The target is an archaeal Lrp/AsnC family transcriptional regulator.

Target sequence: MLSAYVLINTEAGKEKEVLDSLNSNDSVVDVSIVYGQYDLIAKVFLDDASDLPSFIMETIRPIGGITGTSTLLAAYDPSSA

Starting nanobody, numbered sequentially along the chain: QVQLQESGGGLVQAGGSLRLSCAASGTSFGIDYNGWYRQAPGKERELVAGINSDGSIYYADSVKSRFTISRDNAKNTVYLQMNSLKPEDTAVYYCAALDSASGMYDYWGQGTQVTVSS

All structures and outcomes here are computed, with each model judged at its binding interface, and none is measured.

The first candidate carries L98E in the binder's CDR3. The short version: likely no change in binding. L98 rests against target P53, I56 and M57, whereas E98 forms a salt bridge with target R61. The binder shifts, losing some contact with target P53 and S54 while its E44 pairs with target K14. The new charge pairs may offset the lost packing. L98 stays.

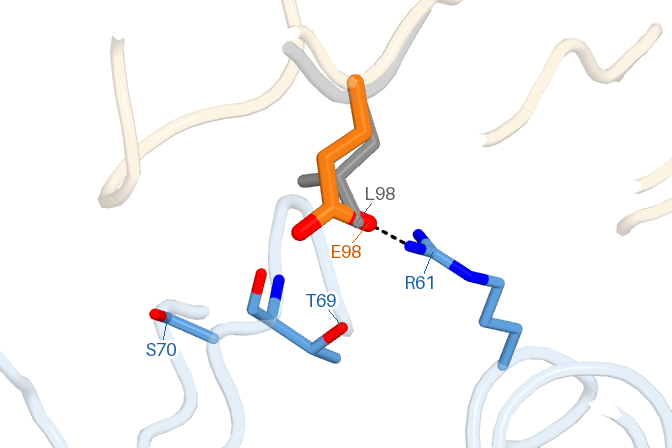
L98E with target R61, T69 and S70, the old binder laid onto the new pose; close-ups show the old side chain in gray, the new one in orange and target residues in blue. In every panel, a dashed line is a polar contact in that particular model; the text counts only contacts that most of the models share.

With Y58L in place in CDR2, predicted binding is about the same as for the starting design. Leucine lies against target E58 just as tyrosine does, so the ring seems dispensable. A backbone hydrogen bond between binder G103 and target T71 disappears at no evident cost. The replacement is not kept.

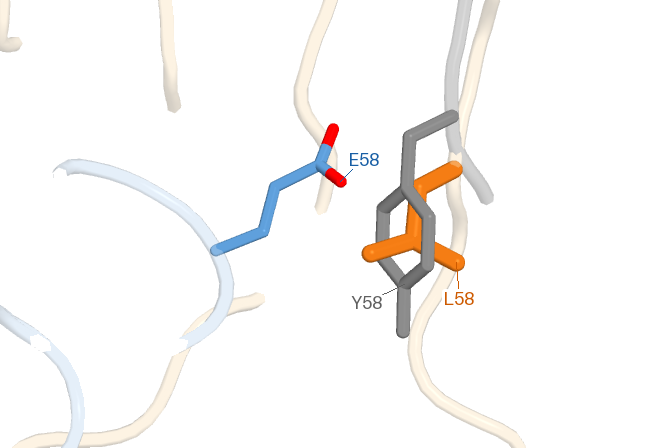
Y58L in the binder beside target E58.

If the binder takes on Y105K in CDR3, its engagement with the target will likely be enhanced. Y105 only grazes target T69 and S70, while K105 settles against S70. A slender, flexible side chain may fit beside this strand more easily than a ring. The gain comes even though binder D54 now sits near the similarly charged target D51. This becomes the best design so far.

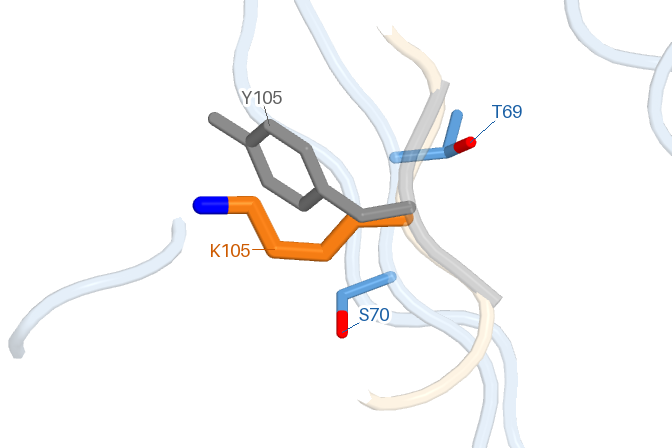
Y105K with target T69 and S70.

Y58K in CDR2, when compared with the best design so far, produces equivalent predicted binding. The lysine keeps the contact with target E58 but forms no salt bridge to it, despite the opposite charges. Binder D54 is no longer close to target D51, which brings no visible benefit. Y58 stays.

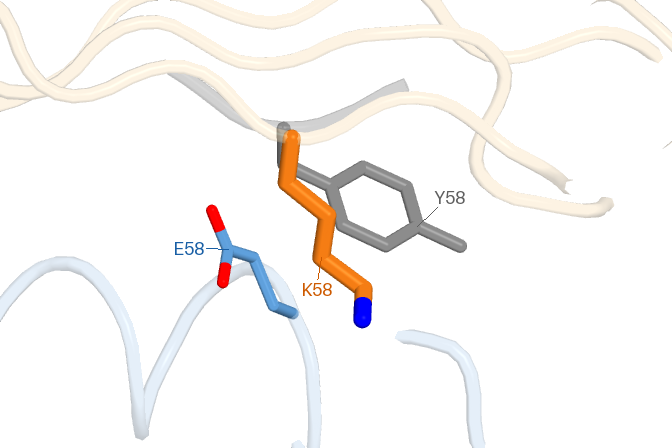
Y58K in the binder next to target E58.

After Y33H in CDR1, the binder is expected to show a large loss in affinity relative to the best design so far. Y33 covers P53, S54, M57 and E58 on the target helix and hydrogen-bonds to E58. With histidine, the binder has no reliable placement on the target. The smaller, more polar ring probably cannot reproduce that combination of packing and reach. The candidate is dropped.

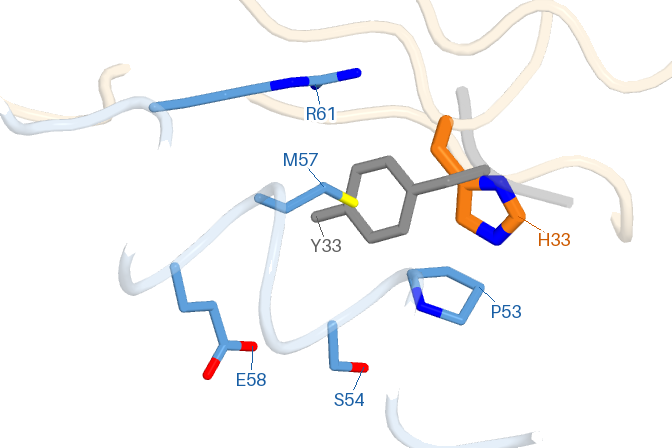
Y33H with target P53, S54, M57, E58 and R61.

The binder is altered by L98Y and K105H, both in CDR3. Its modelled grip on the target is thereby loosened. Y98 keeps the leucine's contacts with target P53, I56 and M57 and adds L52. H105 stays against target S70 and gains a hydrogen bond to it, while binder M104 reaches target L73. In CDR2, however, N52 loses its hydrogen bond to the backbone of target S50, and Y58 leaves target E58. These losses may outweigh the gains, though neither replacement can be blamed separately. Both are discarded.

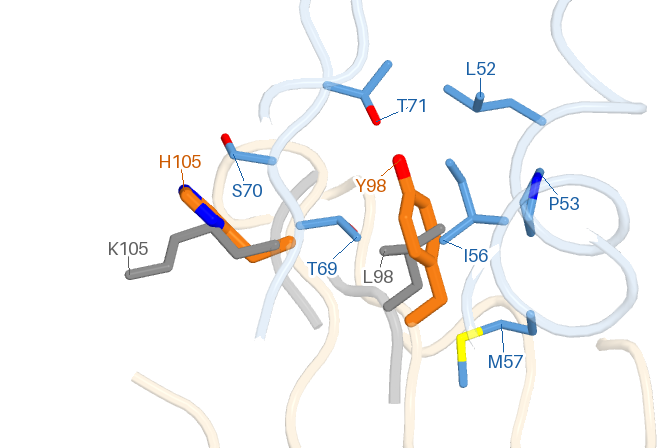
L98Y and K105H with target L52, P53, I56, M57 and T69 to T71.

The short version for L98W alone: likely no change in binding. Tryptophan covers the same target P53, I56 and M57 as leucine and extends to L52. Meanwhile binder M104 loses its contact with target L52, and binder N52 loses its bond to the backbone of target S50. The larger ring appears to trade one set of contacts for another, and L98 stays.

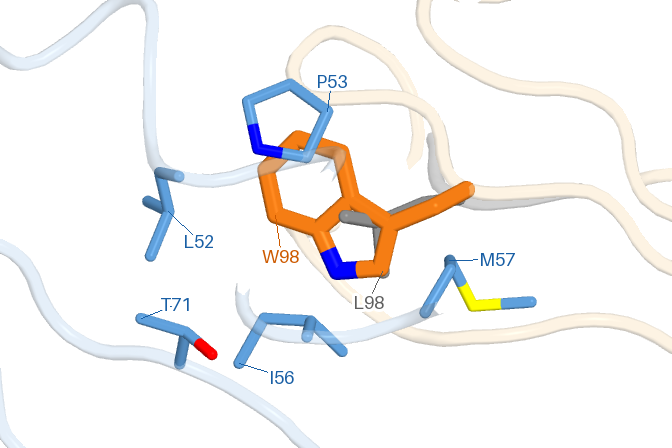
L98W with target L52, P53, I56, M57 and T71.

With D106N in place in CDR3, predicted binding is far weaker than for the best design so far. D106 forms a salt bridge with target R61, lies against target M57 and T69, and hydrogen-bonds to both the backbone and side chain of T69. The asparagine version yields no dependable model of the complex. Since asparagine has nearly the same shape, the missing negative charge is the likely cause. D106 is retained.

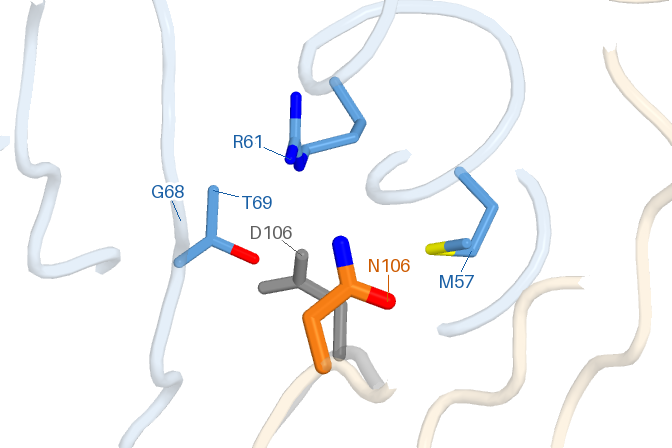
D106N laid onto the earlier design's pose, with target M57, R61, G68 and T69.

If the binder takes on G103S and D106Y in CDR3, its engagement with the target will likely be severely impaired. Beforehand, the backbone of G103 hydrogen-bonds to target S70, and D106 links target R61 and T69. Afterwards, the binder's position is uncertain. Given the result for D106N, losing the aspartate could be enough to explain this, and the effect of the serine remains unknown. Neither is kept.

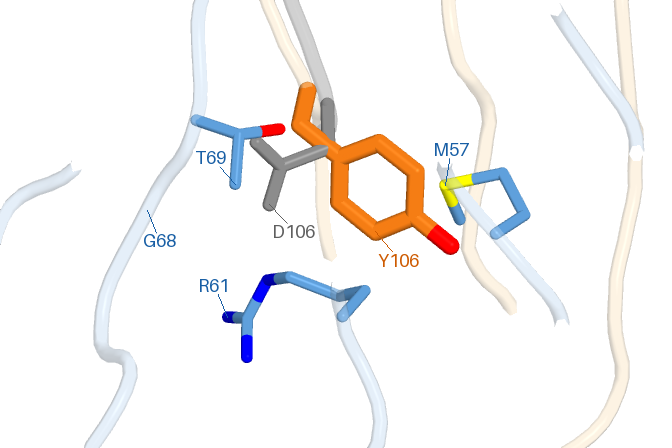
D106Y, with the variant laid onto the earlier design's pose, near target M57, R61, G68 and T69.

D106L in the binder, when compared with the best design so far, produces much looser predicted binding. No trustworthy arrangement of the two proteins emerges. Leucine could in principle pack against target M57, but its side chain can neither pair with target R61 nor hydrogen-bond to target T69. Hydrophobic contact seems a poor substitute for the carboxylate, and D106 stays.

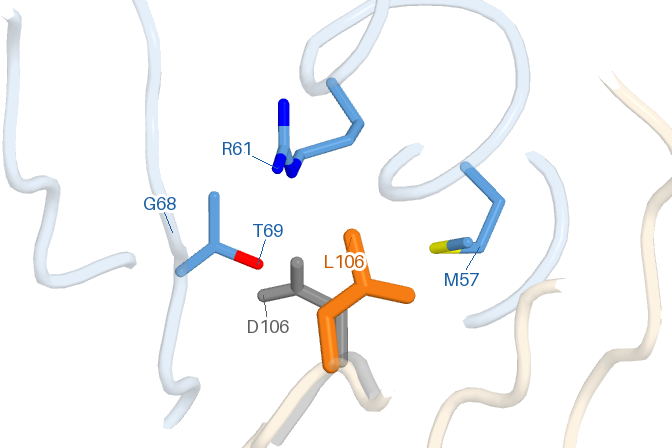
D106L placed on the earlier design's pose, beside target M57, R61, G68 and T69.

After L98I in CDR3, the binder is expected to show a steep loss in affinity. Leucine sits against target P53, I56 and M57, but the isoleucine version cannot be placed with any certainty. The contacts do not explain this, since glutamate and tryptophan are both tolerated here. One possibility is that isoleucine, which unlike them branches right next to the backbone, disturbs the shape of CDR3. The candidate is set aside.

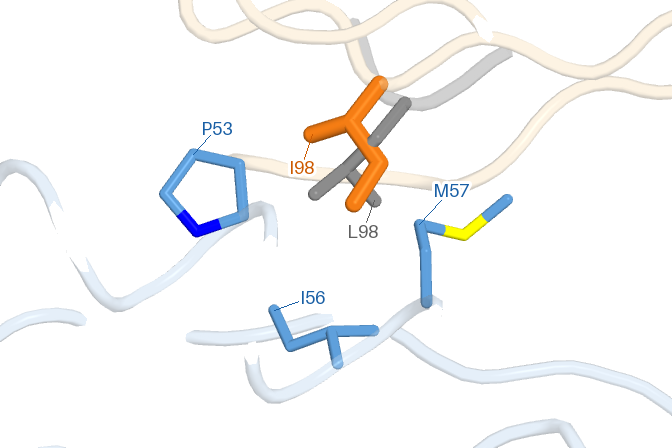
L98I with target P53, I56 and M57.

The binder is altered by Y58R in CDR2, and its modelled grip remains as it was. Arginine keeps the contact with target E58 and adds a salt bridge to it, while binder N52 loses its hydrogen bond to target S54. The two may cancel, or this position may simply matter little, as leucine and lysine also suggest. Y58 is retained.

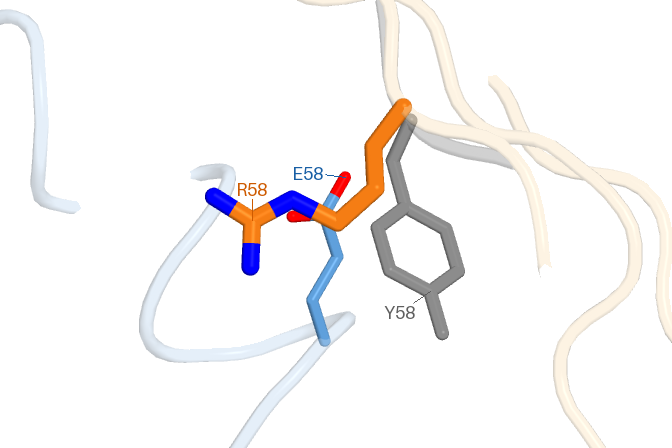
Y58R in the binder alongside target E58.

The short version for F29L in CDR1 together with S102R in CDR3: likely much worse binding. Neither position holds a persistent contact with the target, before or after. Yet the binder shifts: its Y33, Y37 and A96 gain contacts with target R61, while D32 leaves target P53, and Y33 loses its contact with target S54 and its hydrogen bond to target E58. The effect is probably indirect, perhaps through loop shape, and cannot be assigned to one replacement. Both are dropped.

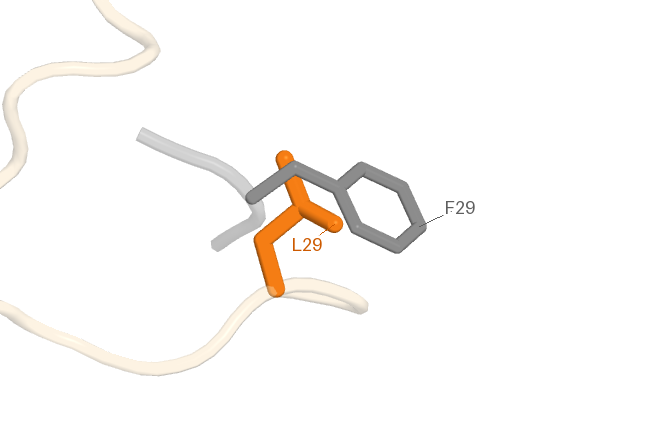
F29L, with no target residue near enough to be drawn.

With G103D in place in CDR3, predicted binding is far stronger than for the best design so far. D103 keeps the backbone hydrogen bond to target S70 and restores the backbone pairing with target T71 seen in the starting design. That bond alone is unlikely to explain the gain, since the Y58L candidate loses it without penalty. Aspartate allows less backbone freedom than glycine and may steady the loop along the target strand. G103D joins Y105K in the best design so far.

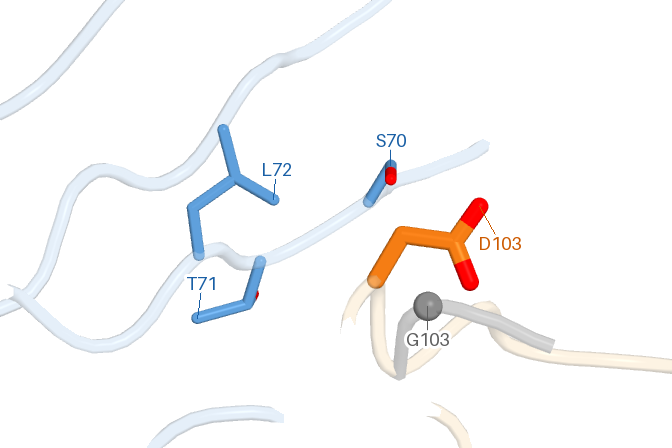
G103D with target S70, T71 and L72.

If the binder takes on Y33G in CDR1 and M104Y in CDR3, its engagement with the target will likely be enhanced. Position 33 gives up its packing on the target helix and its hydrogen bond to target E58, and the glycine backbone bonds to target R61 instead. Position 104 keeps its contact with target L52 and exchanges T71 for L73, placing a ring against two leucines. In the binder's framework, Y37 now touches and hydrogen-bonds to target R61, and L47 meets target M57. Binder R45 is no longer near the like charge of target R61, although binder N52 loses its bond to target S50. Removing the Y33 ring may make room for the target arginine, but the two replacements are not tested apart. Both are carried forward.

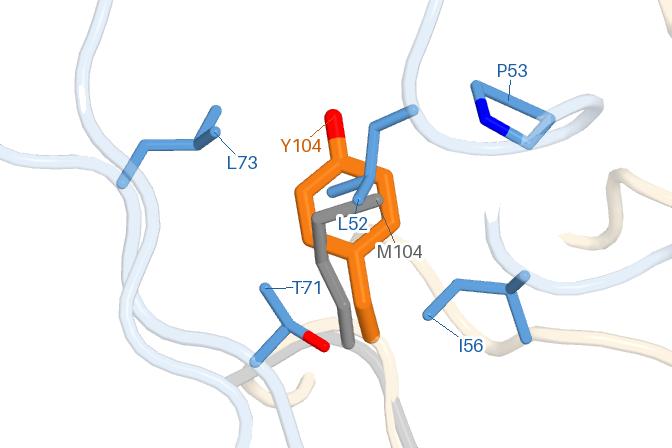
M104Y with target L52, P53, I56, T71 and L73.

A97N and D103E in CDR3, when compared with the best design so far, produce far looser predicted binding. In that design A97 only brushes target R61, while D103 pairs with the backbone of target T71 and rests on target L72. The candidate has no reliable bound arrangement. Asparagine may crowd the base of the loop, or the longer glutamate may fit poorly by the strand, and the two effects cannot be separated. Neither is kept.

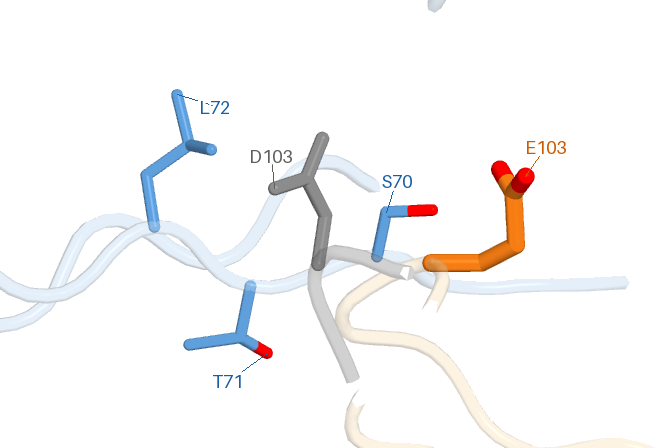
D103E, with the variant laid onto the earlier design's pose, near target S70, T71 and L72.

After Y58L in CDR2 and A97I in CDR3, the binder is expected to show a large loss in affinity. Y58 and A97 make only glancing contact with target E58 and R61, respectively, yet replacing them leaves no convincing complex. Y58L is neutral in the starting design, so suspicion falls on A97I, whose branched bulk may distort the base of CDR3, though it is not tested alone. Both are discarded.

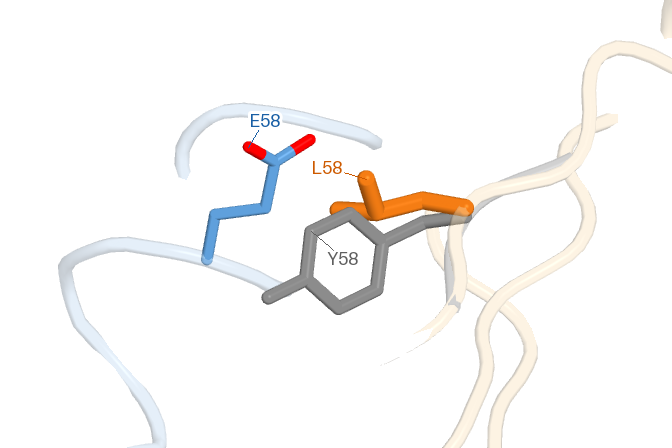
Y58L, with the variant laid onto the earlier design's pose, beside target E58.

The best design overall carries Y33G, G103D, M104Y and Y105K. It is predicted to bind far better than the starting nanobody, and its interface is modelled with confidence.

Final sequence: QVQLQESGGGLVQAGGSLRLSCAASGTSFGIDGNGWYRQAPGKERELVAGINSDGSIYYADSVKSRFTISRDNAKNTVYLQMNSLKPEDTAVYYCAALDSASDYKDYWGQGTQVTVSS

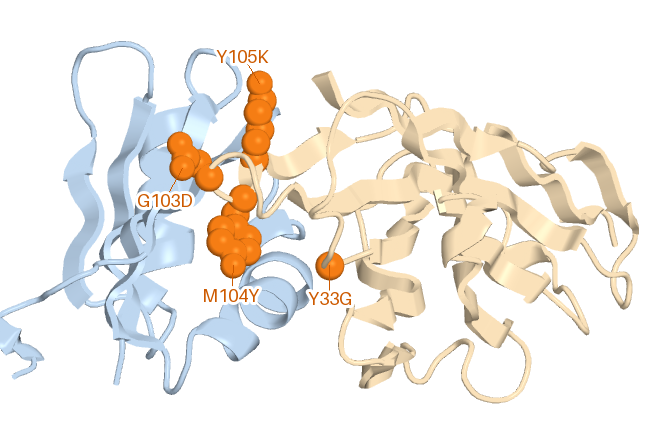
The whole final complex, with the target in pale blue, the binder in pale orange and the side chains that differ from the start as orange spheres.

The predictions favor a binder that surrounds target R61, covers the neighboring helix and runs along the strand from T69 to L73. The clearest preference is for aspartate at binder position 106, which forms a salt bridge with target R61 and hydrogen-bonds to target T69. Binder Y37, A96, W108 and the backbone of G33 complete the arginine's surroundings. On the helix, binder L98 covers target P53 and I56, with further contacts from binder D32, Y37, L47 and N52.

Along the strand, the models favor aspartate at binder position 103 and lysine at 105. Tyrosine at 104, against target L52 and L73, is favored in combination with glycine at 33. Binder position 58 accepts leucine, lysine or arginine without gain, and 98 likewise accepts glutamate or tryptophan, so an extra salt bridge or a larger ring does not by itself improve predicted binding.

The predictions argue against uncharged replacements at binder position 106, isoleucine at 98 and histidine at 33. Larger side chains at 97 also look risky, as do F29L with S102R and L98Y with K105H, although that evidence comes only from paired replacements.